# Redesigning a nanobody against a DUF2158 protein

The target is a DUF2158 domain-containing protein from Micromonosporaceae.

Target sequence: MHQQVQLHPGEVLLVGADASVQFEGARALTFRLIRVDTRSTYDGWLWLEGYVLGPTGVALQRRRIFVRREGLRPAL

Starting nanobody, numbered sequentially along the chain: QVQLVESGGGLVQAGGSLRLSCGASGTISSLEEVGWYRQASGKQRELVASIPGFVPTFYADSVKGRFTISRDNAKNTVYLQMNSLKPEDTAVYYCKATNYPRPSKLKYWGQGTQVTVSS

The predicted pose of the binder on its target:
Amino acid sequence: MHQQVQLHPGEVLLVGADASVQFEGARALTFRLIRVDTRSTYDGWLWLEGYVLGPTGVALQRRRIFVRREGLRPAL
Amino acid sequence: QVQLVESGGGLVQAGGSLRLSCGASGTISSLEEVGWYRQASGKQRELVASIPGFVPTFYADSVKGRFTISRDNAKNTVYLQMNSLKPEDTAVYYCKATNYPRPSKLKYWGQGTQVTVSS
């Protein structure tokens, strides 16, 4: 059975091409979740608000991103 | 099993406009997400805009305010409106699409359409 990533505030997600083509390759994000907006008009896609994290885990930028839920991965 | 058809390229003067189209044929019934890419001679292919459904989510900084990506779901077609064109926009433009439910496994490229912007 499919297992979706947990979308709780504070979770750290890997956001790559499977979540949206804009994040392929070097554009991939490590993203600490603040808020989920499930009122999308396109099924399976969500607006997320969160922090883009740098290599050391420091928050670099606060962003809203529109991503395919099934493409999100946990960061461990 | 799916063929993407790009159209709308050509030669245009600087400051002019073109509209590129990306449509699917064959057995694909809808496009989930489309990205427009370009490749100038001797350079790597770069993503310039993307749209999931009918909501644009990305524009490269070099094209913001000049290019608009949009979708006509009734025609299963994605457009790239390119305004205020510059010689630096000269490139082969490609669309790449995914189809639900297997977007990571089914990646379809078009053949590309040449855009040439003369000064």
């Amino acid at each position: 059975m499919h297992q979706q990533v947990q979308l709780h505030p504070g979770e750290v997600l890997l956001v790559g091409a499977d979540a949206s083509v804009q994040f392929e390759g070097a554009r991939a994000l490590t993203f600490r979740l603040i808020r989920v907006d499930t009122r999308s008009t396109y099924d399976g896609w969500l607006w997320l608000e969160g922090y883009v994290l740098g290599p050391t885990g420091v928050a670099l930028q606060r962003r809203r991103i529109f991503v395919r839920r099934e493409g999100l991965r946990p960061a461990l | 099993q799916v063929q993407l058809v790009e159209s709308g390229g050509g030669l245009v003067q600087a400051g002019g406009s073109l509209r590129l189209s990306c449509g699917a044929s064959g057995t694909i019934s809808s496009l989930e997400e489309v990205g427009w890419y370009r490749q100038a001679s001797g350079k790597q292919r770069e993503l310039v805009a993307s749209i999931p459904g009918f909501v644009p989510t990305f524009y490269a900084d070099s094209v913001k305010g000049r290019f608009t990506i949009s979708r006509d779901n009734a025609k299963n077609t994605v457009y790239l409106q390119m305004n205020s064109l510059k010689p630096e926009d000269t490139a082969v433009y490609y669309c790449k699409a995914t189809n639900y439910p297997r977007p990571s496994k089914l990646k379809y490229w078009g053949q590309g359409t040449q855009v040439t912007v003369s000064s």

None of these binders was made or assayed, so every structure and every effect on binding is a computed prediction.

## 1. E33Y

The starting nanobody served as the template, the best design so far on which each variant is built. Its Glu33, in CDR1, was changed to tyrosine. The glutamate had hydrogen-bonded to target Ser20 and the backbone of Val21, while resting against both residues and Trp45.

The variant ranked far worse and could not be placed reliably on the target. A bulky ring probably could not fit this snug site or reproduce the carboxylate's hydrogen bonds.

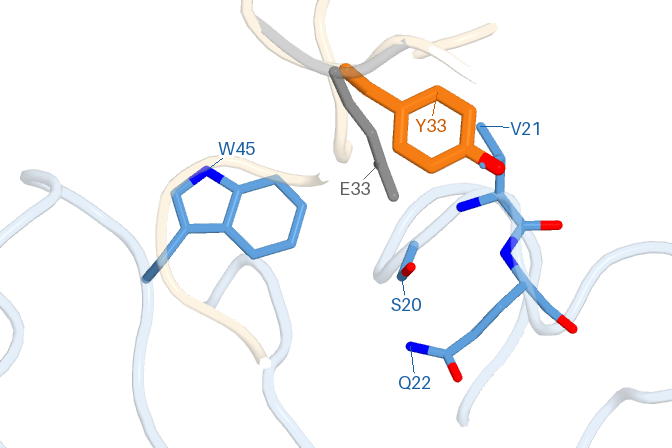
E33Y laid onto the template's pose, with the old side chain in gray, the new one in orange, and target Ser20, Val21, Gln22 and Trp45 in blue. The close-ups each come from a single predicted structure, whose polar contacts are dashed; a bond that most other predictions lack is treated as absent in the text.

## 2. S50W

Ser50 in CDR2, which only grazed target Val21 and Gln22, became tryptophan.

This was a much poorer predicted binder, with no trustworthy bound structure. A light contact need not mean spare room, and the indole may have crowded the target loop.

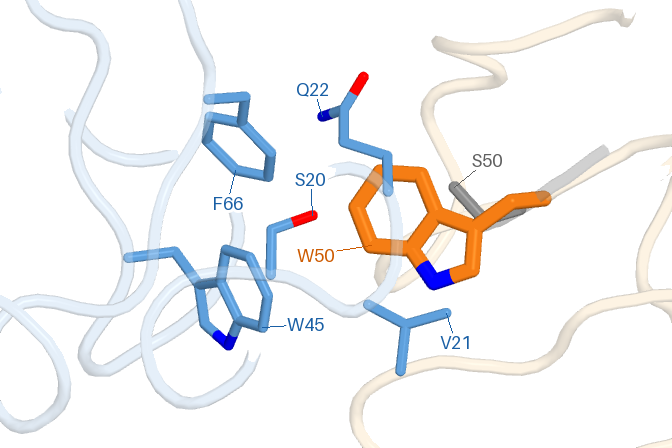
S50W with target Ser20, Val21, Gln22, Trp45 and Phe66.

## 3. F58H

Histidine replaced CDR2's Phe58, whose ring lay against target Gln22 and Arg27.

The ranking fell sharply, and the binding mode became uncertain. Phenylalanine offers a broad nonpolar face to long side chains such as arginine, and the smaller, more polar imidazole was probably a weak substitute.

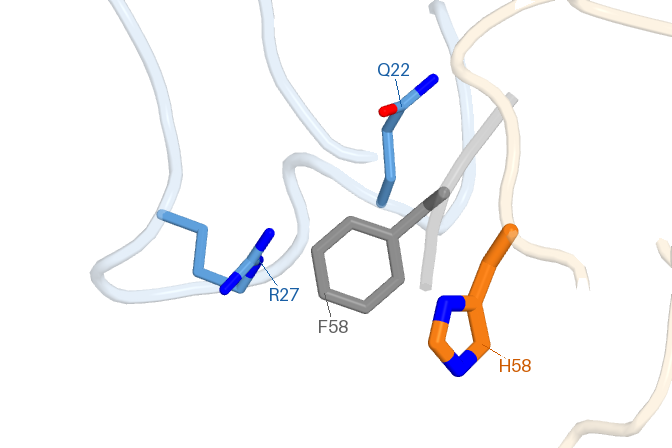
F58H with target Gln22 and Arg27.

## 4. G53S and P103R

Gly53 in CDR2, at the fringe of target Tyr42, became serine. Pro103 in CDR3, which leaned on target Arg68, became arginine.

Together the changes ranked worse. Ser53 made fuller contact with Tyr42, and binder Lys105 gained a salt bridge to target Asp18, but Arg103 found no lasting partner. Losing the proline's contact and rigidity may have outweighed those gains, although neither change was tried alone.

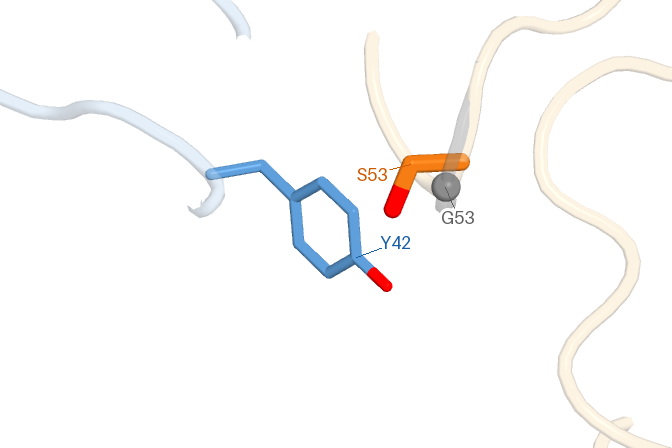
G53S with target Tyr42.

## 5. F54H

Phe54 in CDR2, which had no consistent contact with the target, was changed to histidine.

The result was a better predicted binder and became the template. His54 made no consistent contact either, so the contacts do not explain the gain. A more polar ring may simply have suited an exposed position.

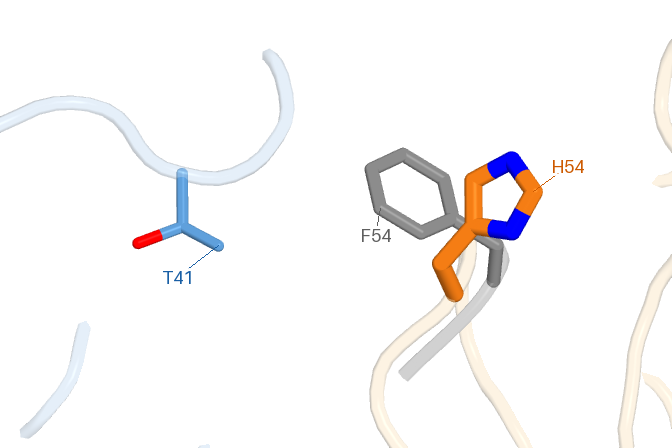
F54H with target Thr41.

## 6. E32G and S104G

Glycines replaced Glu32 in CDR1 and Ser104 in CDR3. In the template, Glu32 rested against target Tyr42 and hydrogen-bonded to Trp45, while Ser104 stood clear of the target.

This variant ranked worse. Gly32 lost the hydrogen bond and only brushed Tyr42, and Gly104 remained out of contact. The cost could have come from the lost interactions, from looser loops, or from both.

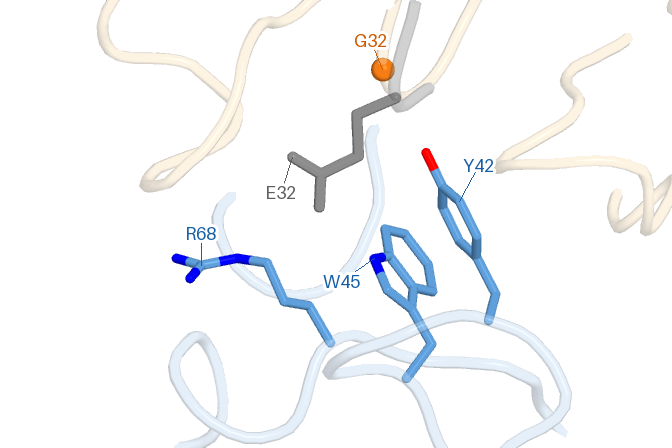
E32G with target Tyr42, Trp45 and Arg68.

## 7. T57P

Thr57 in CDR2, which sat against target Phe66, became proline.

Predicted binding was far poorer, and no dependable complex emerged. Proline restricts the backbone and removes its amide hydrogen, which the loop may have been unable to accommodate with the neighbors it had in this template.

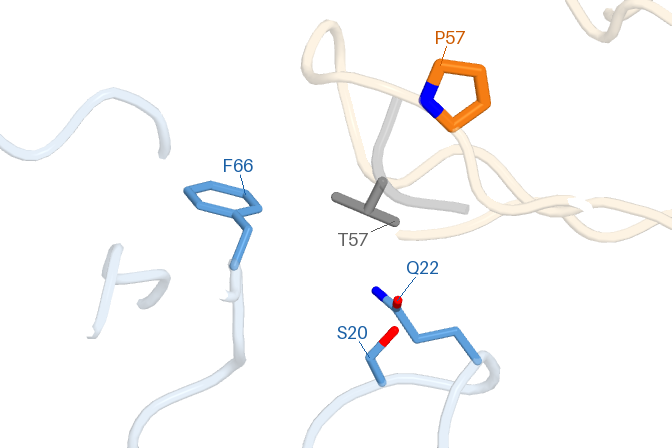
T57P with target Ser20, Gln22 and Phe66.

## 8. E33D, G53F and V55I

Binder Glu33, the hydrogen-bond partner of target Ser20 and Val21, was shortened to aspartate. In CDR2, Gly53 beside target Tyr42 became phenylalanine, and Val55, nestled against target Trp47 and Phe66, became isoleucine.

The combination ranked far worse, with no reliable placement. Aspartate keeps the charge but may have fallen short of its partners, and the added bulk in CDR2 could also have interfered.

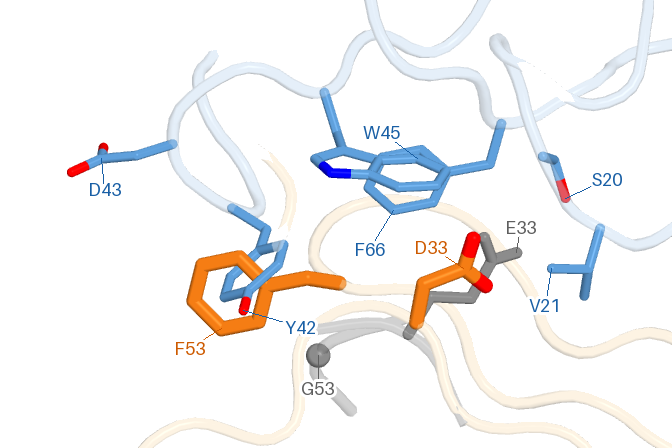
E33D and G53F laid onto the template's pose, with target Ser20, Val21, Tyr42, Asp43, Trp45 and Phe66.

## 9. E32I

Isoleucine replaced binder Glu32, which touched target Tyr42 and hydrogen-bonded to Trp45.

It made a poorer predicted binder. Ile32 formed a backbone hydrogen bond with Tyr42 but lost the bond to Trp45. Despite the aromatic neighbors, a branched hydrophobic side chain apparently gained too little contact to compensate.

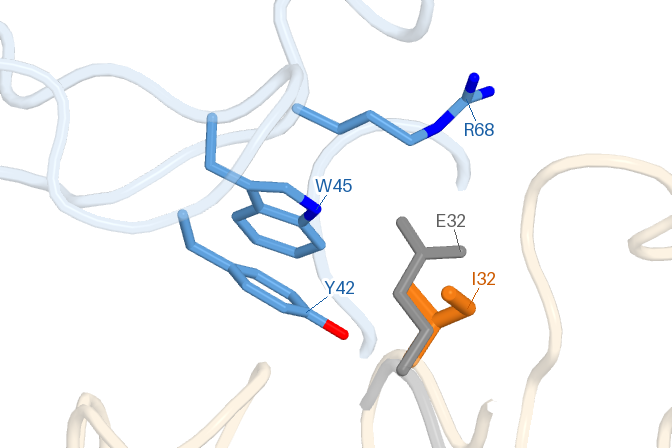
E32I with target Tyr42, Trp45 and Arg68.

## 10. E33L, T57L and K105L

Leucine replaced binder Glu33, which bonded to target Ser20 and Val21, and Thr57, which met target Phe66. It also replaced CDR3's Lys105, which had no regular partner in the template.

The variant ranked far worse and did not settle into a credible pose. Leucine cannot make Glu33's side-chain hydrogen bonds, so that loss is a likely cause, though the other changes may have contributed.

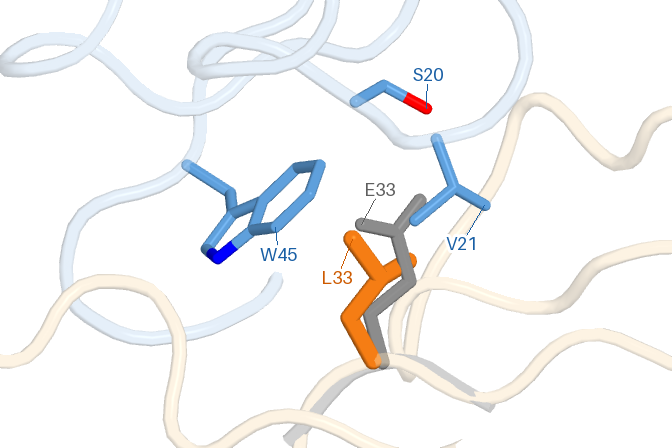
E33L laid onto the template's pose, with target Ser20, Val21 and Trp45.

## 11. R102K

Arg102 in CDR3, which did not consistently reach the target, became lysine.

The ranking was essentially unchanged, and the template was kept. Lys102 also stayed out of contact. Elsewhere, binder Glu33 gained a salt bridge to target Arg68 and binder Tyr100 met target Glu70, without evident benefit. Exchanging one exposed positive side chain for another seemed to matter little.

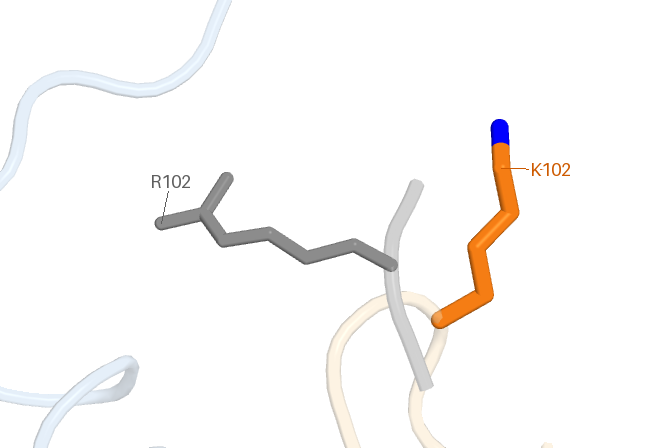
R102K with the template laid onto the variant's pose, and no target residue near enough to draw.

## 12. G53N and R102G

Binder Gly53, in glancing contact with target Tyr42, became asparagine, and the unpartnered Arg102 became glycine.

This pair ranked far worse, leaving the bound arrangement in doubt. The old contacts were too slight to explain such a drop. Adding a side chain in CDR2 or removing one from CDR3 may have altered a loop's shape.

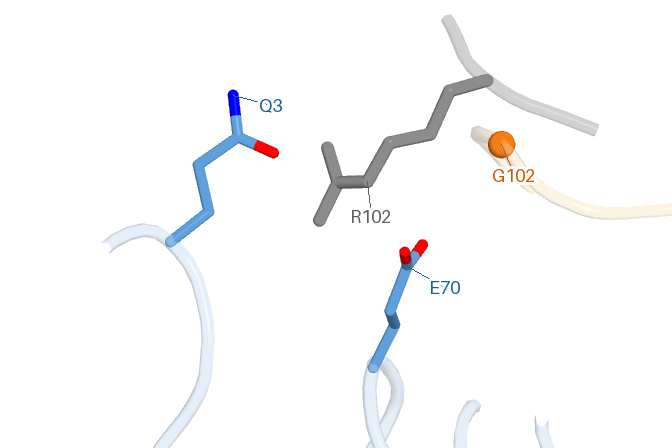
R102G laid onto the template's pose, with target Gln3 and Glu70.

## 13. V55A and Y100F

Binder Val55, lying against target Trp47 and Phe66, became alanine. Tyr100 in CDR3 became phenylalanine. The tyrosine had hydrogen-bonded to the backbone of target Ala17 and touched Asp18, Trp45 and Arg68.

A far poorer predicted binder resulted. Ala55 lost hold of the target, and Phe100 kept only Arg68. Binder Leu47 also parted from target Gln22, and binder Thr57 from Phe66. Trimming hydrophobic surface and a hydroxyl together seems to have loosened the wider interface.

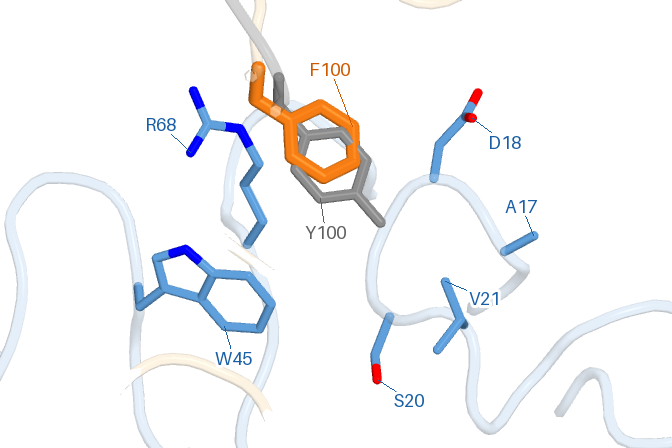
Y100F with target Ala17, Asp18, Ser20, Val21, Trp45 and Arg68.

## 14. E32I and G53Y

Binder Glu32, in contact with target Tyr42 and Trp45, again became isoleucine. Gly53, which skimmed Tyr42, became tyrosine.

The variant ranked worse than the template. Tyr53 lay against Tyr42 and Trp45 and hydrogen-bonded to the backbone of target Asp43, and binder Val55 also reached Tyr42. Ile32, however, only grazed Trp45. E32I had already ranked worse alone, so the tyrosine's new contacts were apparently not enough to offset it.

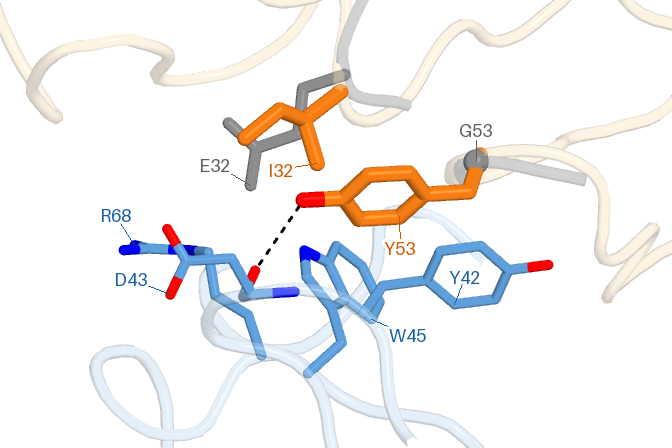
E32I and G53Y with target Tyr42, Asp43, Trp45 and Arg68.

## 15. V55G and T57P

In CDR2, Val55 became glycine and Thr57 became proline. Both old residues had touched target Phe66, and Val55 had also met Trp47.

The pair ranked better and was carried forward as the template. The nanobody shifted on the target, leaving Gly55 just brushing Phe66 and Pro57 out of contact. Binder Pro56 now lay against Trp47 and Phe66, and binder Lys107 formed a salt bridge with target Asp18.

T57P alone had ranked far worse, so the glycine probably gave the loop the freedom to accept it. Pro56 could then present its nonpolar ring to the aromatic patch that Val55 had covered.

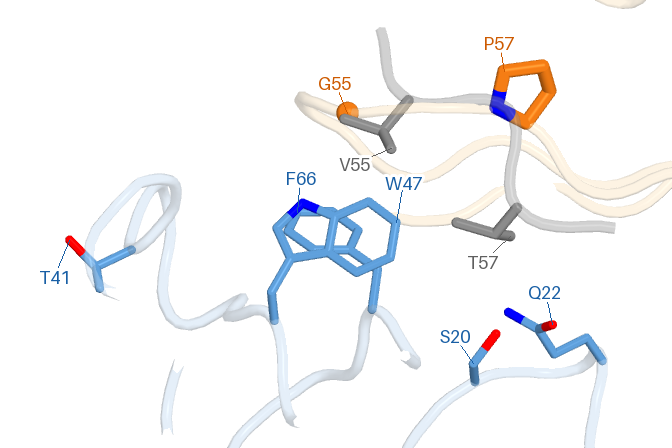
V55G and T57P with target Ser20, Gln22, Thr41, Trp47 and Phe66.

## 16. E32G, T98V and N99R

Binder Glu32 became glycine. In the new template it had rested against target Trp45, hydrogen-bonded to it and formed a salt bridge with Arg68. In CDR3, Thr98, which grazed Arg68, became valine, and Asn99, which had no regular contact, became arginine.

This was a better predicted binder, and it took over as the template. Gly32 and Arg99 had no lasting contacts, and Val98 only brushed target Val21. Binder Tyr100 replaced Pro103 against Arg68, and Lys105 replaced Lys107 as the partner of target Asp18.

A rearranged CDR3 may have more than repaid the loss of Glu32, but no single change can be credited. E32G had been part of a poorer variant earlier, so its effect may depend on its surroundings.

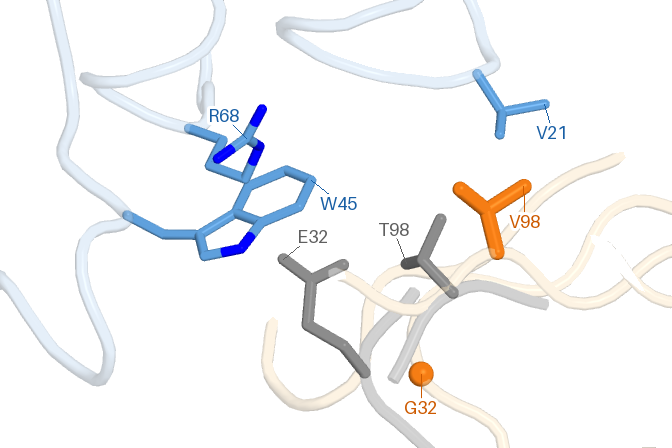
E32G and T98V with target Val21, Trp45 and Arg68.

## 17. G55F, K96H and Y100W

Binder Gly55, at the edge of target Phe66, became phenylalanine. In CDR3, histidine replaced Lys96, which formed a salt bridge with target Glu24, and tryptophan replaced Tyr100, which lay against target Arg68.

These changes ranked worse. Phe55 reached target Trp47 and made a backbone hydrogen bond with Tyr42, while Trp100 touched Asp18 and Arg68. His96, shorter than lysine and mostly uncharged, lost Glu24. The broken salt bridge or the loss of glycine's flexibility may have outweighed the added aromatic contacts.

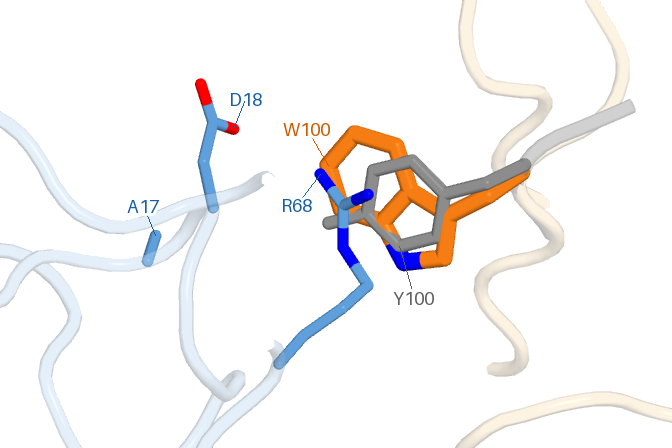
Y100W with target Ala17, Asp18 and Arg68.

## 18. Y100L

Leucine replaced binder Tyr100, whose ring rested against target Arg68.

The variant was a poorer predicted binder. Leu100 did not hold the target. Binder Val98 settled against target Val21, and binder Arg99 moved up against Arg68, bringing like charges together. A flat aromatic ring probably suited the target's arginine better than this arrangement did.

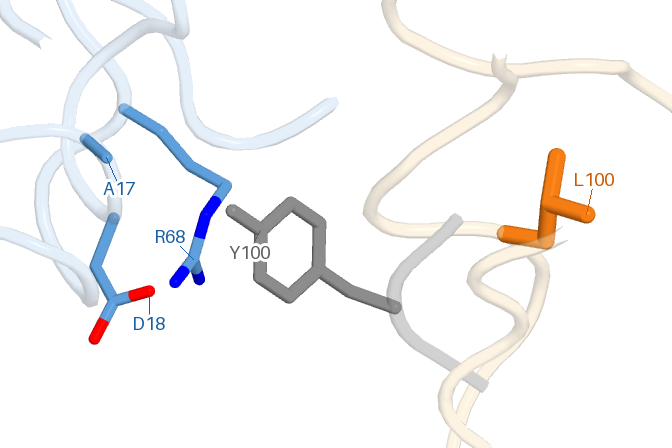
Y100L with target Ala17, Asp18 and Arg68.

## The best design

Variant 16 was the best overall and ranked far better than the starting nanobody, with a confidently predicted interface. It carried E32G, F54H, V55G, T57P, T98V and N99R.

Final sequence: QVQLVESGGGLVQAGGSLRLSCGASGTISSLGEVGWYRQASGKQRELVASIPGHGPPFYADSVKGRFTISRDNAKNTVYLQMNSLKPEDTAVYYCKAVRYPRPSKLKYWGQGTQVTVSS

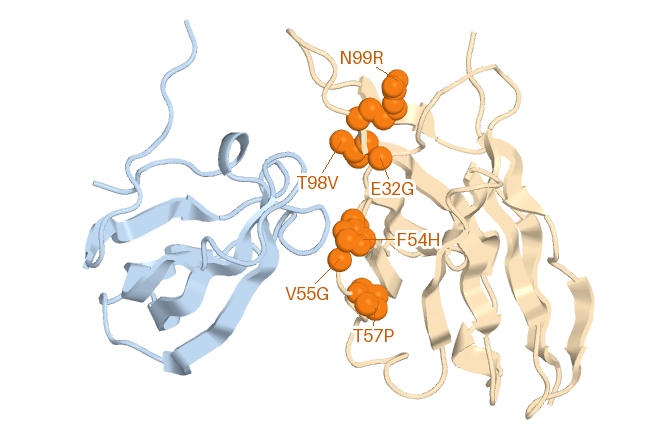
The whole final complex, with the target in pale blue, the binder in pale orange and the side chains that differ from the start as orange spheres.

## What this target wants from a binder

Along the target loop from Ser20 to Arg27, the predictions favor a close fit with specific polar partners. Binder Glu33 supplied hydrogen bonds to Ser20 and Val21, and every variant that replaced it ranked far worse. Binder Phe58 gave Gln22 and Arg27 a nonpolar ring, and a small Ser50 fitted beside Val21. Target Glu24 was held by a salt bridge from binder Lys96 and a hydrogen bond from framework Tyr37, though neither was changed on its own.

At the target's aromatic patch, the predictions favor compact nonpolar rings. Binder Pro52 covered Trp45 and Phe66, and Pro56 covered Trp47 and Phe66, apparently helped by the pairing of Gly55 with Pro57. Histidine was preferred to phenylalanine at binder position 54, and it lay against target Tyr42 in the final model.

In CDR3, they favor an aromatic residue at position 100 against target Arg68. Binder Lys105 and Arg102 finished in salt bridges with target Asp18 and Glu70, but these contacts were absent from some earlier models and are less certain.

The predictions argue against replacing binder Glu33 or Phe58, adding bulk at position 50, placing isoleucine at 32 or leucine at 100, and introducing Pro57 without Gly55. No variant that replaced Gly53 improved, although each carried other changes too. Extra contacts alone did not make a better predicted binder, and the gains came with the main anchors intact and the loops around them adjusted.